# A nanobody against a universal stress protein

A proline leads into the last strand of a universal stress protein from Betaproteobacteria. That strand, with the helix and loops before it, formed the site for the nanobody examined here. All structures and binding effects described were predicted by computation, and none was measured.

Target sequence: MFKRILCATDGSKRSTHAVRTAAALAAGPGATLTLVHVTPDYRTPYYPDGVMIDWPSEKDYKRDCKAAAEKVFEKDVETARKEGAEAQSLHLFGDSPADQILAAAKKNKADLIVMASHGRRGFEALLLGSETQKVLAIATVPVLVVR

Starting nanobody: QVQLVESGGGLVQAGDSLRLSCAASGRTSGIFVMGWFRQALGKEREFVAVIYWSSGNTYYTDSVKGRFTISRDNAKNTVYLQMNSLKPEDTAVYYCARRYLSEDVILVLGEDDFYWGQGTQVTVSS

Modelled complex:
């Protein structure tokens, strides 16, 4: 039986289904659930002549991303509670969500990673689809992919 | 049951190239990924490169991108790792690995559901 479950989430319907599944698995006594959301690192776009009006500062970017992540976590924590699990939240920044998820799983000694098969944009969820493929290919901890 | 046999390791100087090979025998069918992990002395085994056998999709750890290339030969049931511009930091035992996947239930069980080769030493002197 899994005792330390880590679930990746991005606020999409598919990730909500993954959270629900992870929460059901974590509903037993002594089990923990950690929700992980990965946001890309701050970058300024390259423009000729350096014209980048209205692009947020790093400080504003991180604040806005934290607020967005908190809204995702609020929804997911409620979903988990309805399934009988109390979830912890972990917001990470990184350009490789797969690498961040795998590193977090090791640091938290997770015995299961739960992920959705596709991300927020479905047909354009190349990052999350590609990231799930990378996790499945290289993970040295158990991974369950929810469809 | 799958057996994996690595070859091509050795002692080289920084900047040199090596090509590792891994031939699989036994079970030859199924949906799987195959690739390479490495373990430097005193460190944990780390991912290097992997290829999804059917699609040809590849993934690399950041430290080898642009220098290492993974490829496969379906007829020989063999995966290769071309290692260019080798650095002393690449010194490690390189392990070939294969993991089978199911289309219906996507569950991997961690390190124990890889088939592992015995390893081949790569040593890069400065």
């Amino acid at each position: 039986m899994f005792k330390r479950i880590l679930c990746a989430t991005d606020g999409s319907k598919r990730s909500t289904h993954a959270v629900r599944t992870a929460a059901a698995l974590a509903a037993g006594p002594g089990a923990t659930l950690t929700l992980v959301h990965v946001t890309p690192d701050y970058r300024t776009p390259y423009y000729p002549d350096g014209v980048m009006i209205d692009w947020p500062s790093e400080k504003d970017y991180k604040r806005d991303c934290k607020a967005a992540a908190e809204k995702v976590f609020e929804k997911d924590v409620e979903t988990a509670r309805k399934e009988g699990a109390e979830a912890q939240s972990l917001h990470l920044f990184g350009d490789s969500p797969a690498d961040q998820i795998l590193a977090a799983a090791k640091k938290n000694k997770a015995d299961l990673i739960v992920m959705a098969s596709h991300g927020r944009r479905g047909f354009e969820a190349l990052l999350l689809g590609s990231e799930t493929q990378k996790v499945l290919a290289i993970a040295t901890v158990p991974v369950l992919v929810v469809r | 049951q799958v057996q994996l046999v690595e070859s091509g390791g050795g002692l080289v100087q920084a900047g040199d190239s090596l090509r590792l090979s891994c031939a699989a025998s036994g079970r030859t069918s199924g949906i799987f990924v195959m690739g390479w992990f490495r373990q430097a002395l005193g460190k944990e085994r780390e991912f290097v490169a992997v290829i999804y056998w059917s699609s040809g999709n590849t993934y690399y750890t950041d430290s080898v991108k642009g220098r290492f290339t993974i490829s496969r030969d379906n007829a020989k049931n063999t995966v290769y790792l071309q290692m260019n511009s080798l650095k002393p930091e690449d010194t490690a035992v390189y392990y070939c690995a294969r993991r089978y996947l199911s289309e219906d239930v996507i569950l991997v069980l961690g390190e124990d559901d890889f088939y592992w080769g015995q390893g081949t030493q790569v040593t890069v002197s400065s």

Residues are numbered sequentially along each chain, without an antibody numbering scheme. Each candidate was compared with the reference, the best design up to that point. Initially, the nanobody's CDR3 paired with the target's strand at V143 and V145, while CDR2 lay against the target's helix from Q133 to I138.

## The helix and the strand edge

The first candidate changed Y to T at position 52 and I to V at position 106, and was predicted to weaken binding greatly. Nanobody Y52 had touched target Q133 and A137 and hydrogen-bonded to the Q133 backbone, while I106 had lain against target L136 and V145. The candidate could not be placed reliably, leaving the cause open.

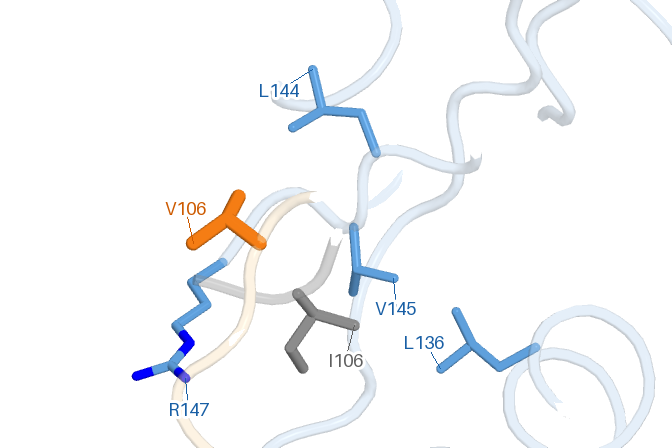
I to V at position 106 near target L136 and V145, with the old side chain gray, the new one orange and target residues blue. These views use one predicted model apiece and draw its polar contacts as dashes; the text goes by what most predictions agree on, which may be fewer bonds.

With L to F at position 107 and L to H at position 109, the next candidate came out far behind in the prediction. In CDR3, L107 had rested on target L144, and L109 had only grazed target P142. No dependable pose emerged to show which ring was the obstacle.

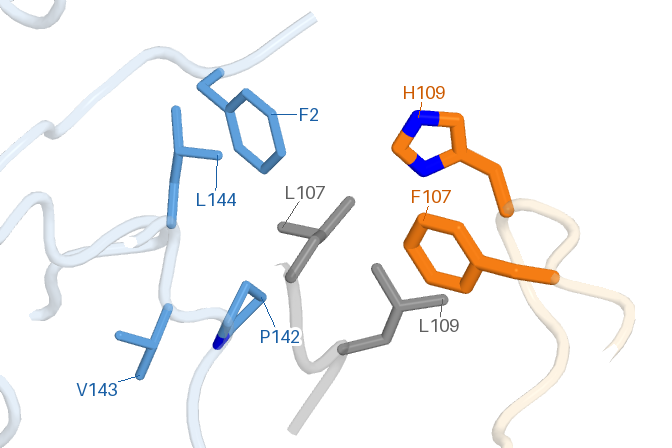
L to F at position 107 and L to H at position 109, overlaid on the earlier pose near target F2, P142 and L144.

Combining Y to P at position 52, D to Y at position 104 and I to R at position 106 gave a much weaker expected binder. Nanobody D104 had just reached target R147. Removing that acid and adding an arginine nearby may have been electrostatically unfavorable, but the pose was too uncertain to tell.

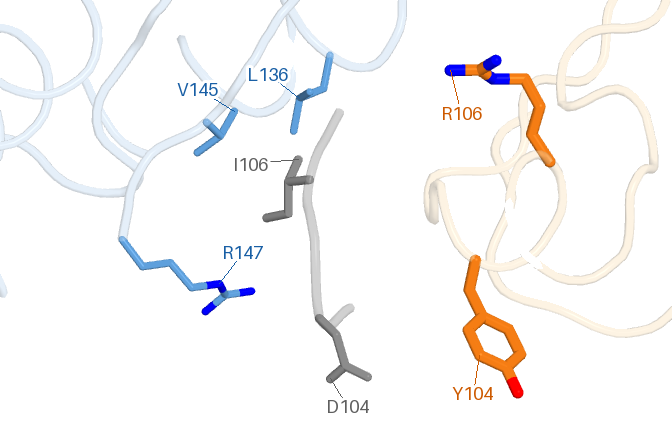
I to R at position 106 and D to Y at position 104, overlaid on the earlier pose near target V145 and R147.

Changing I to V at position 106, L to F at position 107 and L to G at position 109 was predicted to strengthen binding. Nanobody F107 spread across target F2, P142, V143 and L144, a hydrophobic patch suited to a broad ring. V106 gave up side-chain packing but kept its backbone hydrogen bond to target V145, and nanobody V105 now met target L136. Since V106 and F107 had each appeared in a losing candidate, their accompanying changes probably mattered. This became the reference.

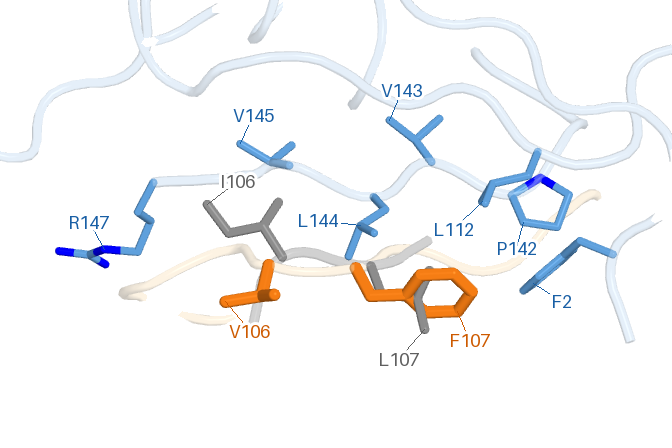
I to V at position 106 and L to F at position 107 beside target F2, P142, L144 and V145.

## The rim of the interface

A candidate with S to D at position 54 and E to R at position 103 came out ahead in the prediction. Nanobody position 54 had no lasting target contact before or after, while R103, unlike the glutamate, brushed target A125 and L126. Nanobody I31 gained contact with target L126, and nanobody F114 left target I138. These small shifts did not clearly explain the gain, but both changes were carried forward.

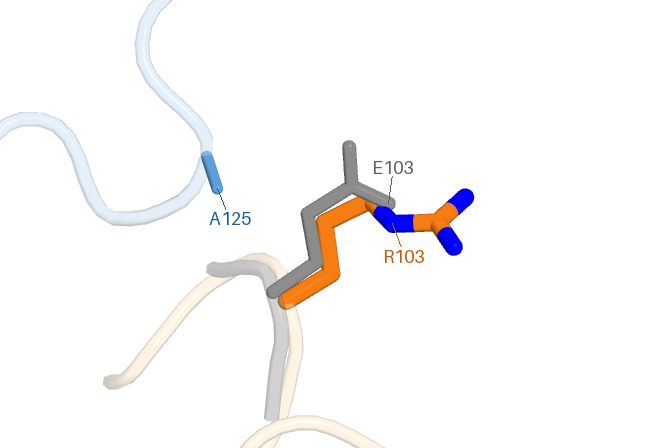
E to R at position 103 near target A125.

Y to H at position 52, S to P at position 102 and V to Q at position 106 together made a stronger expected binder. Nanobody H52 lost the tyrosine's contacts, P102 had no stable contact, and Q106 retained the backbone bond to target V145. Nanobody Y59 gained target I138 and nanobody L101 gained target L136, although the salt bridge from nanobody E44 to target K106 disappeared. Proline may have stiffened CDR3, but no change was tested alone. This candidate became the reference.

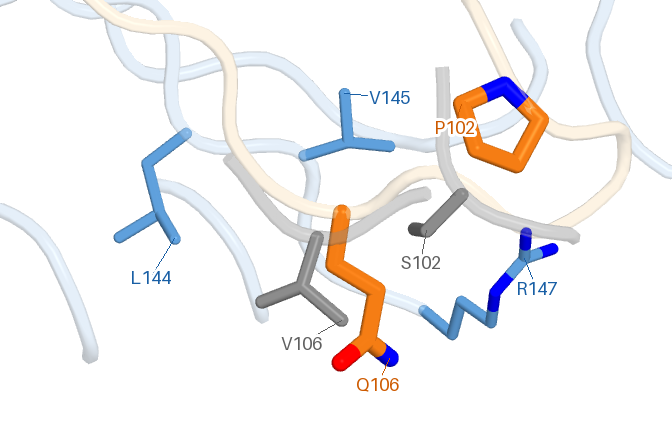
V to Q at position 106 and S to P at position 102, with target L144, V145 and R147.

## CDR3 along the strand

Restoring the starting residues, Q to I at position 106 and F to L at position 107, was predicted to weaken binding sharply. The backbone bond to target V145 survived, but nanobody L107 reached only target L144, abandoning F2, P142 and V143. The uncovered patch was a plausible cause, though the isoleucine could also have contributed.

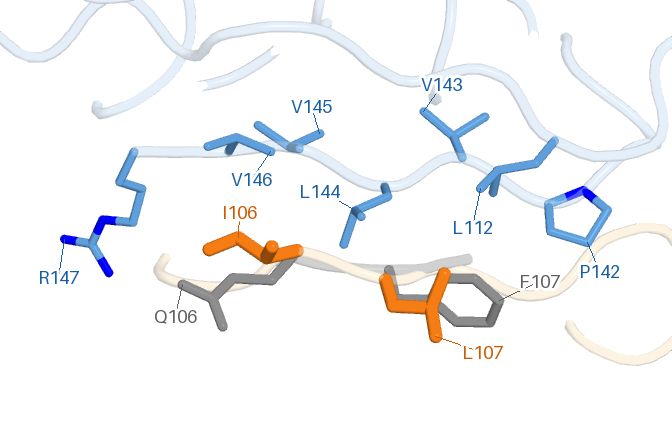
F to L at position 107 and Q to I at position 106 beside target P142, V143, L144 and V145.

The candidate carrying V to L at position 50, D to N at position 104 and V to M at position 108 fell behind in the prediction. Nanobody L50 settled against target I138, and N104 gained a hydrogen bond to target R147. M108 kept its backbone bond to target V143 and its contact with L136, but lost the valine's packing against V143. That loss may have outweighed the additions.

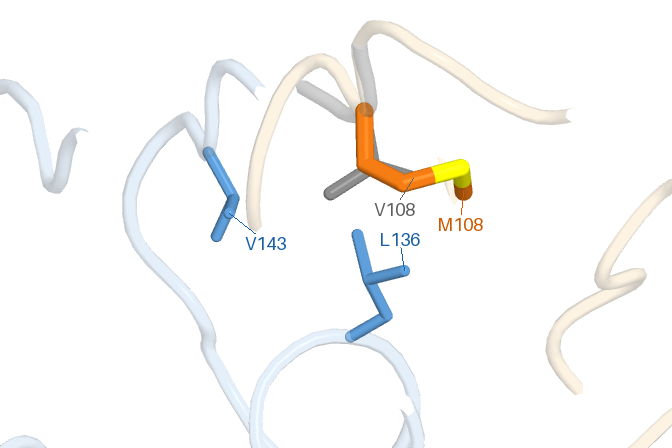
V to M at position 108 beside target L136 and V143.

A far weaker binder was expected from V to A at position 33, V to L at position 105 and Q to I at position 106. In CDR1, A33 still touched target A137. Nanobody L105 remained peripheral, I106 kept the backbone bond, and F107 lost target V143. With Q to I common to two large losses, isoleucine may have suited this reference poorly, though the contacts did not show why.

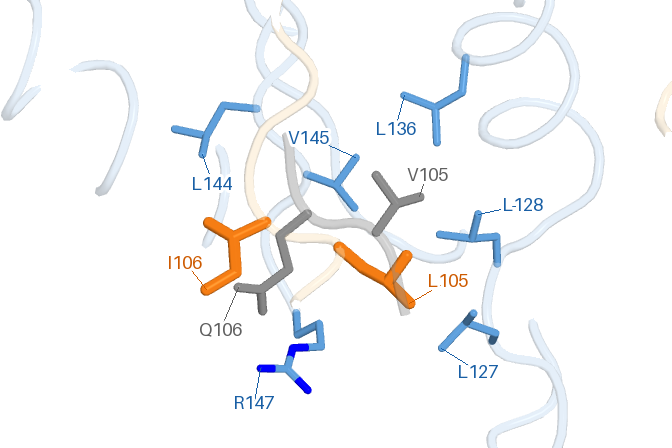
V to L at position 105 and Q to I at position 106 near target L127, L136 and V145.

D to I at position 104 with V to W at position 108 came out far behind in the prediction. Nanobody V108 had fitted against target L136 and V143 while pairing with the strand. Tryptophan was perhaps too bulky there, although no reliable pose was available to check.

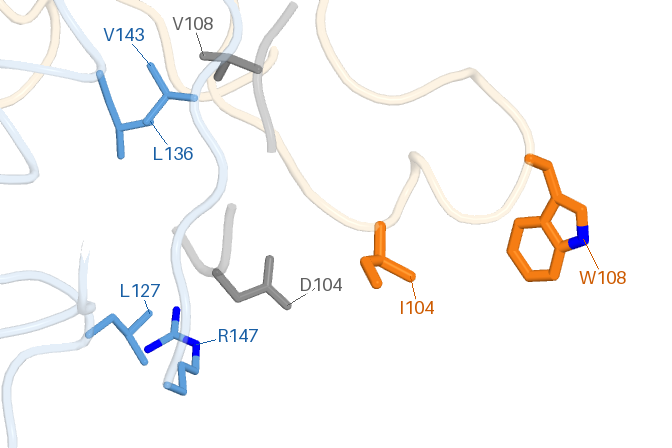
V to W at position 108 and D to I at position 104, overlaid on the earlier pose near target L136, V143 and R147.

Changing R to W at position 103 and V to S at position 108 was also predicted to weaken binding greatly. In the reference, nanobody R103 lay against target L127. The candidate's placement was uncertain, but a small, polar serine would plausibly cover target L136 and V143 less well than valine.

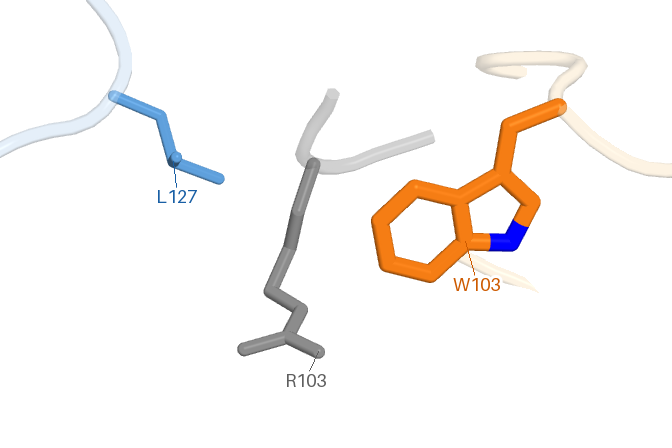
R to W at position 103, overlaid on the earlier pose beside target L127.

## The helix end and neighboring loops

Y to F at position 59, L to I at position 101 and D to S at position 104 yielded a much weaker expected binder. Nanobody F59 kept target K134 and A137 but lost I138. I101 lost the leucine's hold on target L136 and A137, and S104 made no lasting contact. Nanobody V105 gained target L128, but reduced coverage of the helix probably counted for more.

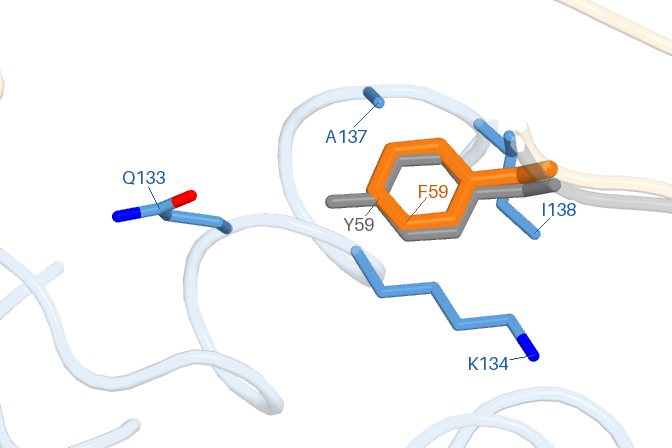
Y to F at position 59 beside target K134, A137 and I138.

The prediction put R to W at position 99, V to T at position 105 and G to L at position 110 far behind. Nanobody R99 had hydrogen-bonded to the backbone of target L136 and A139, where the helix ends and exposed carbonyls suit arginine. V105 and G110 had made only glancing contacts. Losing those bonds may have mattered, but the candidate had no trustworthy pose.

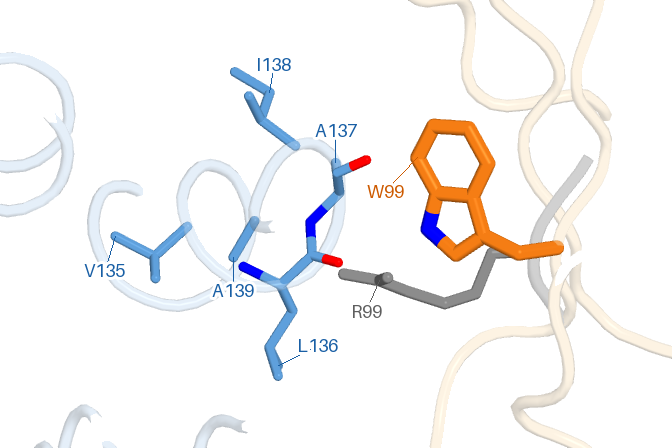
R to W at position 99, overlaid on the earlier pose near target L136, A137 and A139.

With L to S at position 101 and V to F at position 105, predicted binding weakened greatly. Serine removed the nanobody side chain that had covered target L136 and A137, and phenylalanine added bulk near target L128. Either could have hurt, and no dependable pose distinguished them.

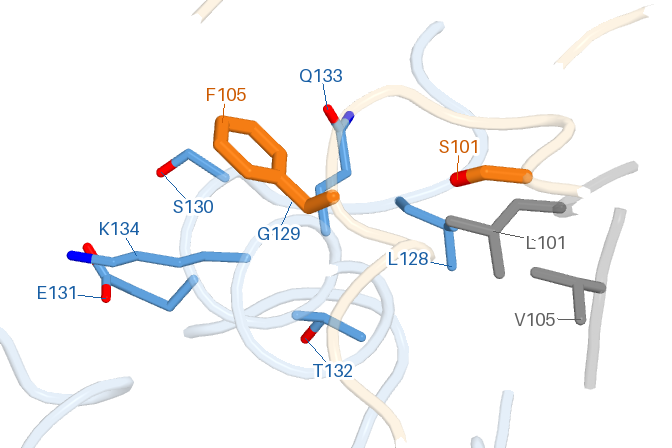
V to F at position 105 and L to S at position 101, overlaid on the earlier pose near target L128, T132 and Q133.

V to A at position 33, D to G at position 104 and V to I at position 108 made a far weaker expected binder. The pose moved: nanobody I108 lost the backbone bond and only skimmed target P142 and V143. A33 still met target A137, but G104 had no lasting contact, and nanobody Y59, L101 and F107 each lost a partner. Even one extra carbon at position 108 may have disturbed the pairing, though the other changes could share responsibility.

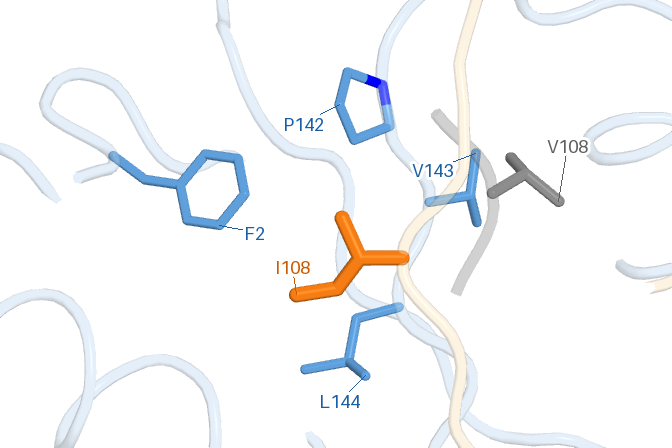
V to I at position 108 near target P142 and V143, with the old binder overlaid on the new pose.

## The whole interface

The best design was the sixth candidate, which had a confidently modelled interface and was expected to bind far more strongly than the start. It carried H52, D54, P102, R103, Q106, F107 and G109.

Final nanobody: QVQLVESGGGLVQAGDSLRLSCAASGRTSGIFVMGWFRQALGKEREFVAVIHWDSGNTYYTDSVKGRFTISRDNAKNTVYLQMNSLKPEDTAVYYCARRYLPRDVQFVGGEDDFYWGQGTQVTVSS

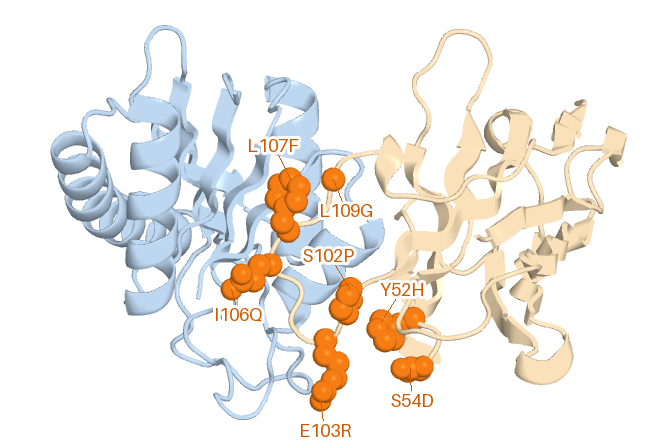
The final complex, with the target pale blue, the nanobody pale orange and side chains that differ from the start as orange spheres.

The predictions favored a CDR3 paired backbone to backbone with the target: nanobody positions 106, 108 and 111 with target V145, V143 and T140. They favored glutamine at nanobody position 106, an aromatic ring at 107 over target F2, P142 and L144, and a compact valine at 108 against target L136 and V143. Along the target's helix, the favored design used nanobody L101 and Y59 to cover L136 to I138, and R99 to bond to the backbone.

Changes to avoid, on these predictions, included replacing nanobody V108, L101 or R99, shrinking F107, and enlarging V105. Because changes always came in groups, these preferences remain inferences about individual positions.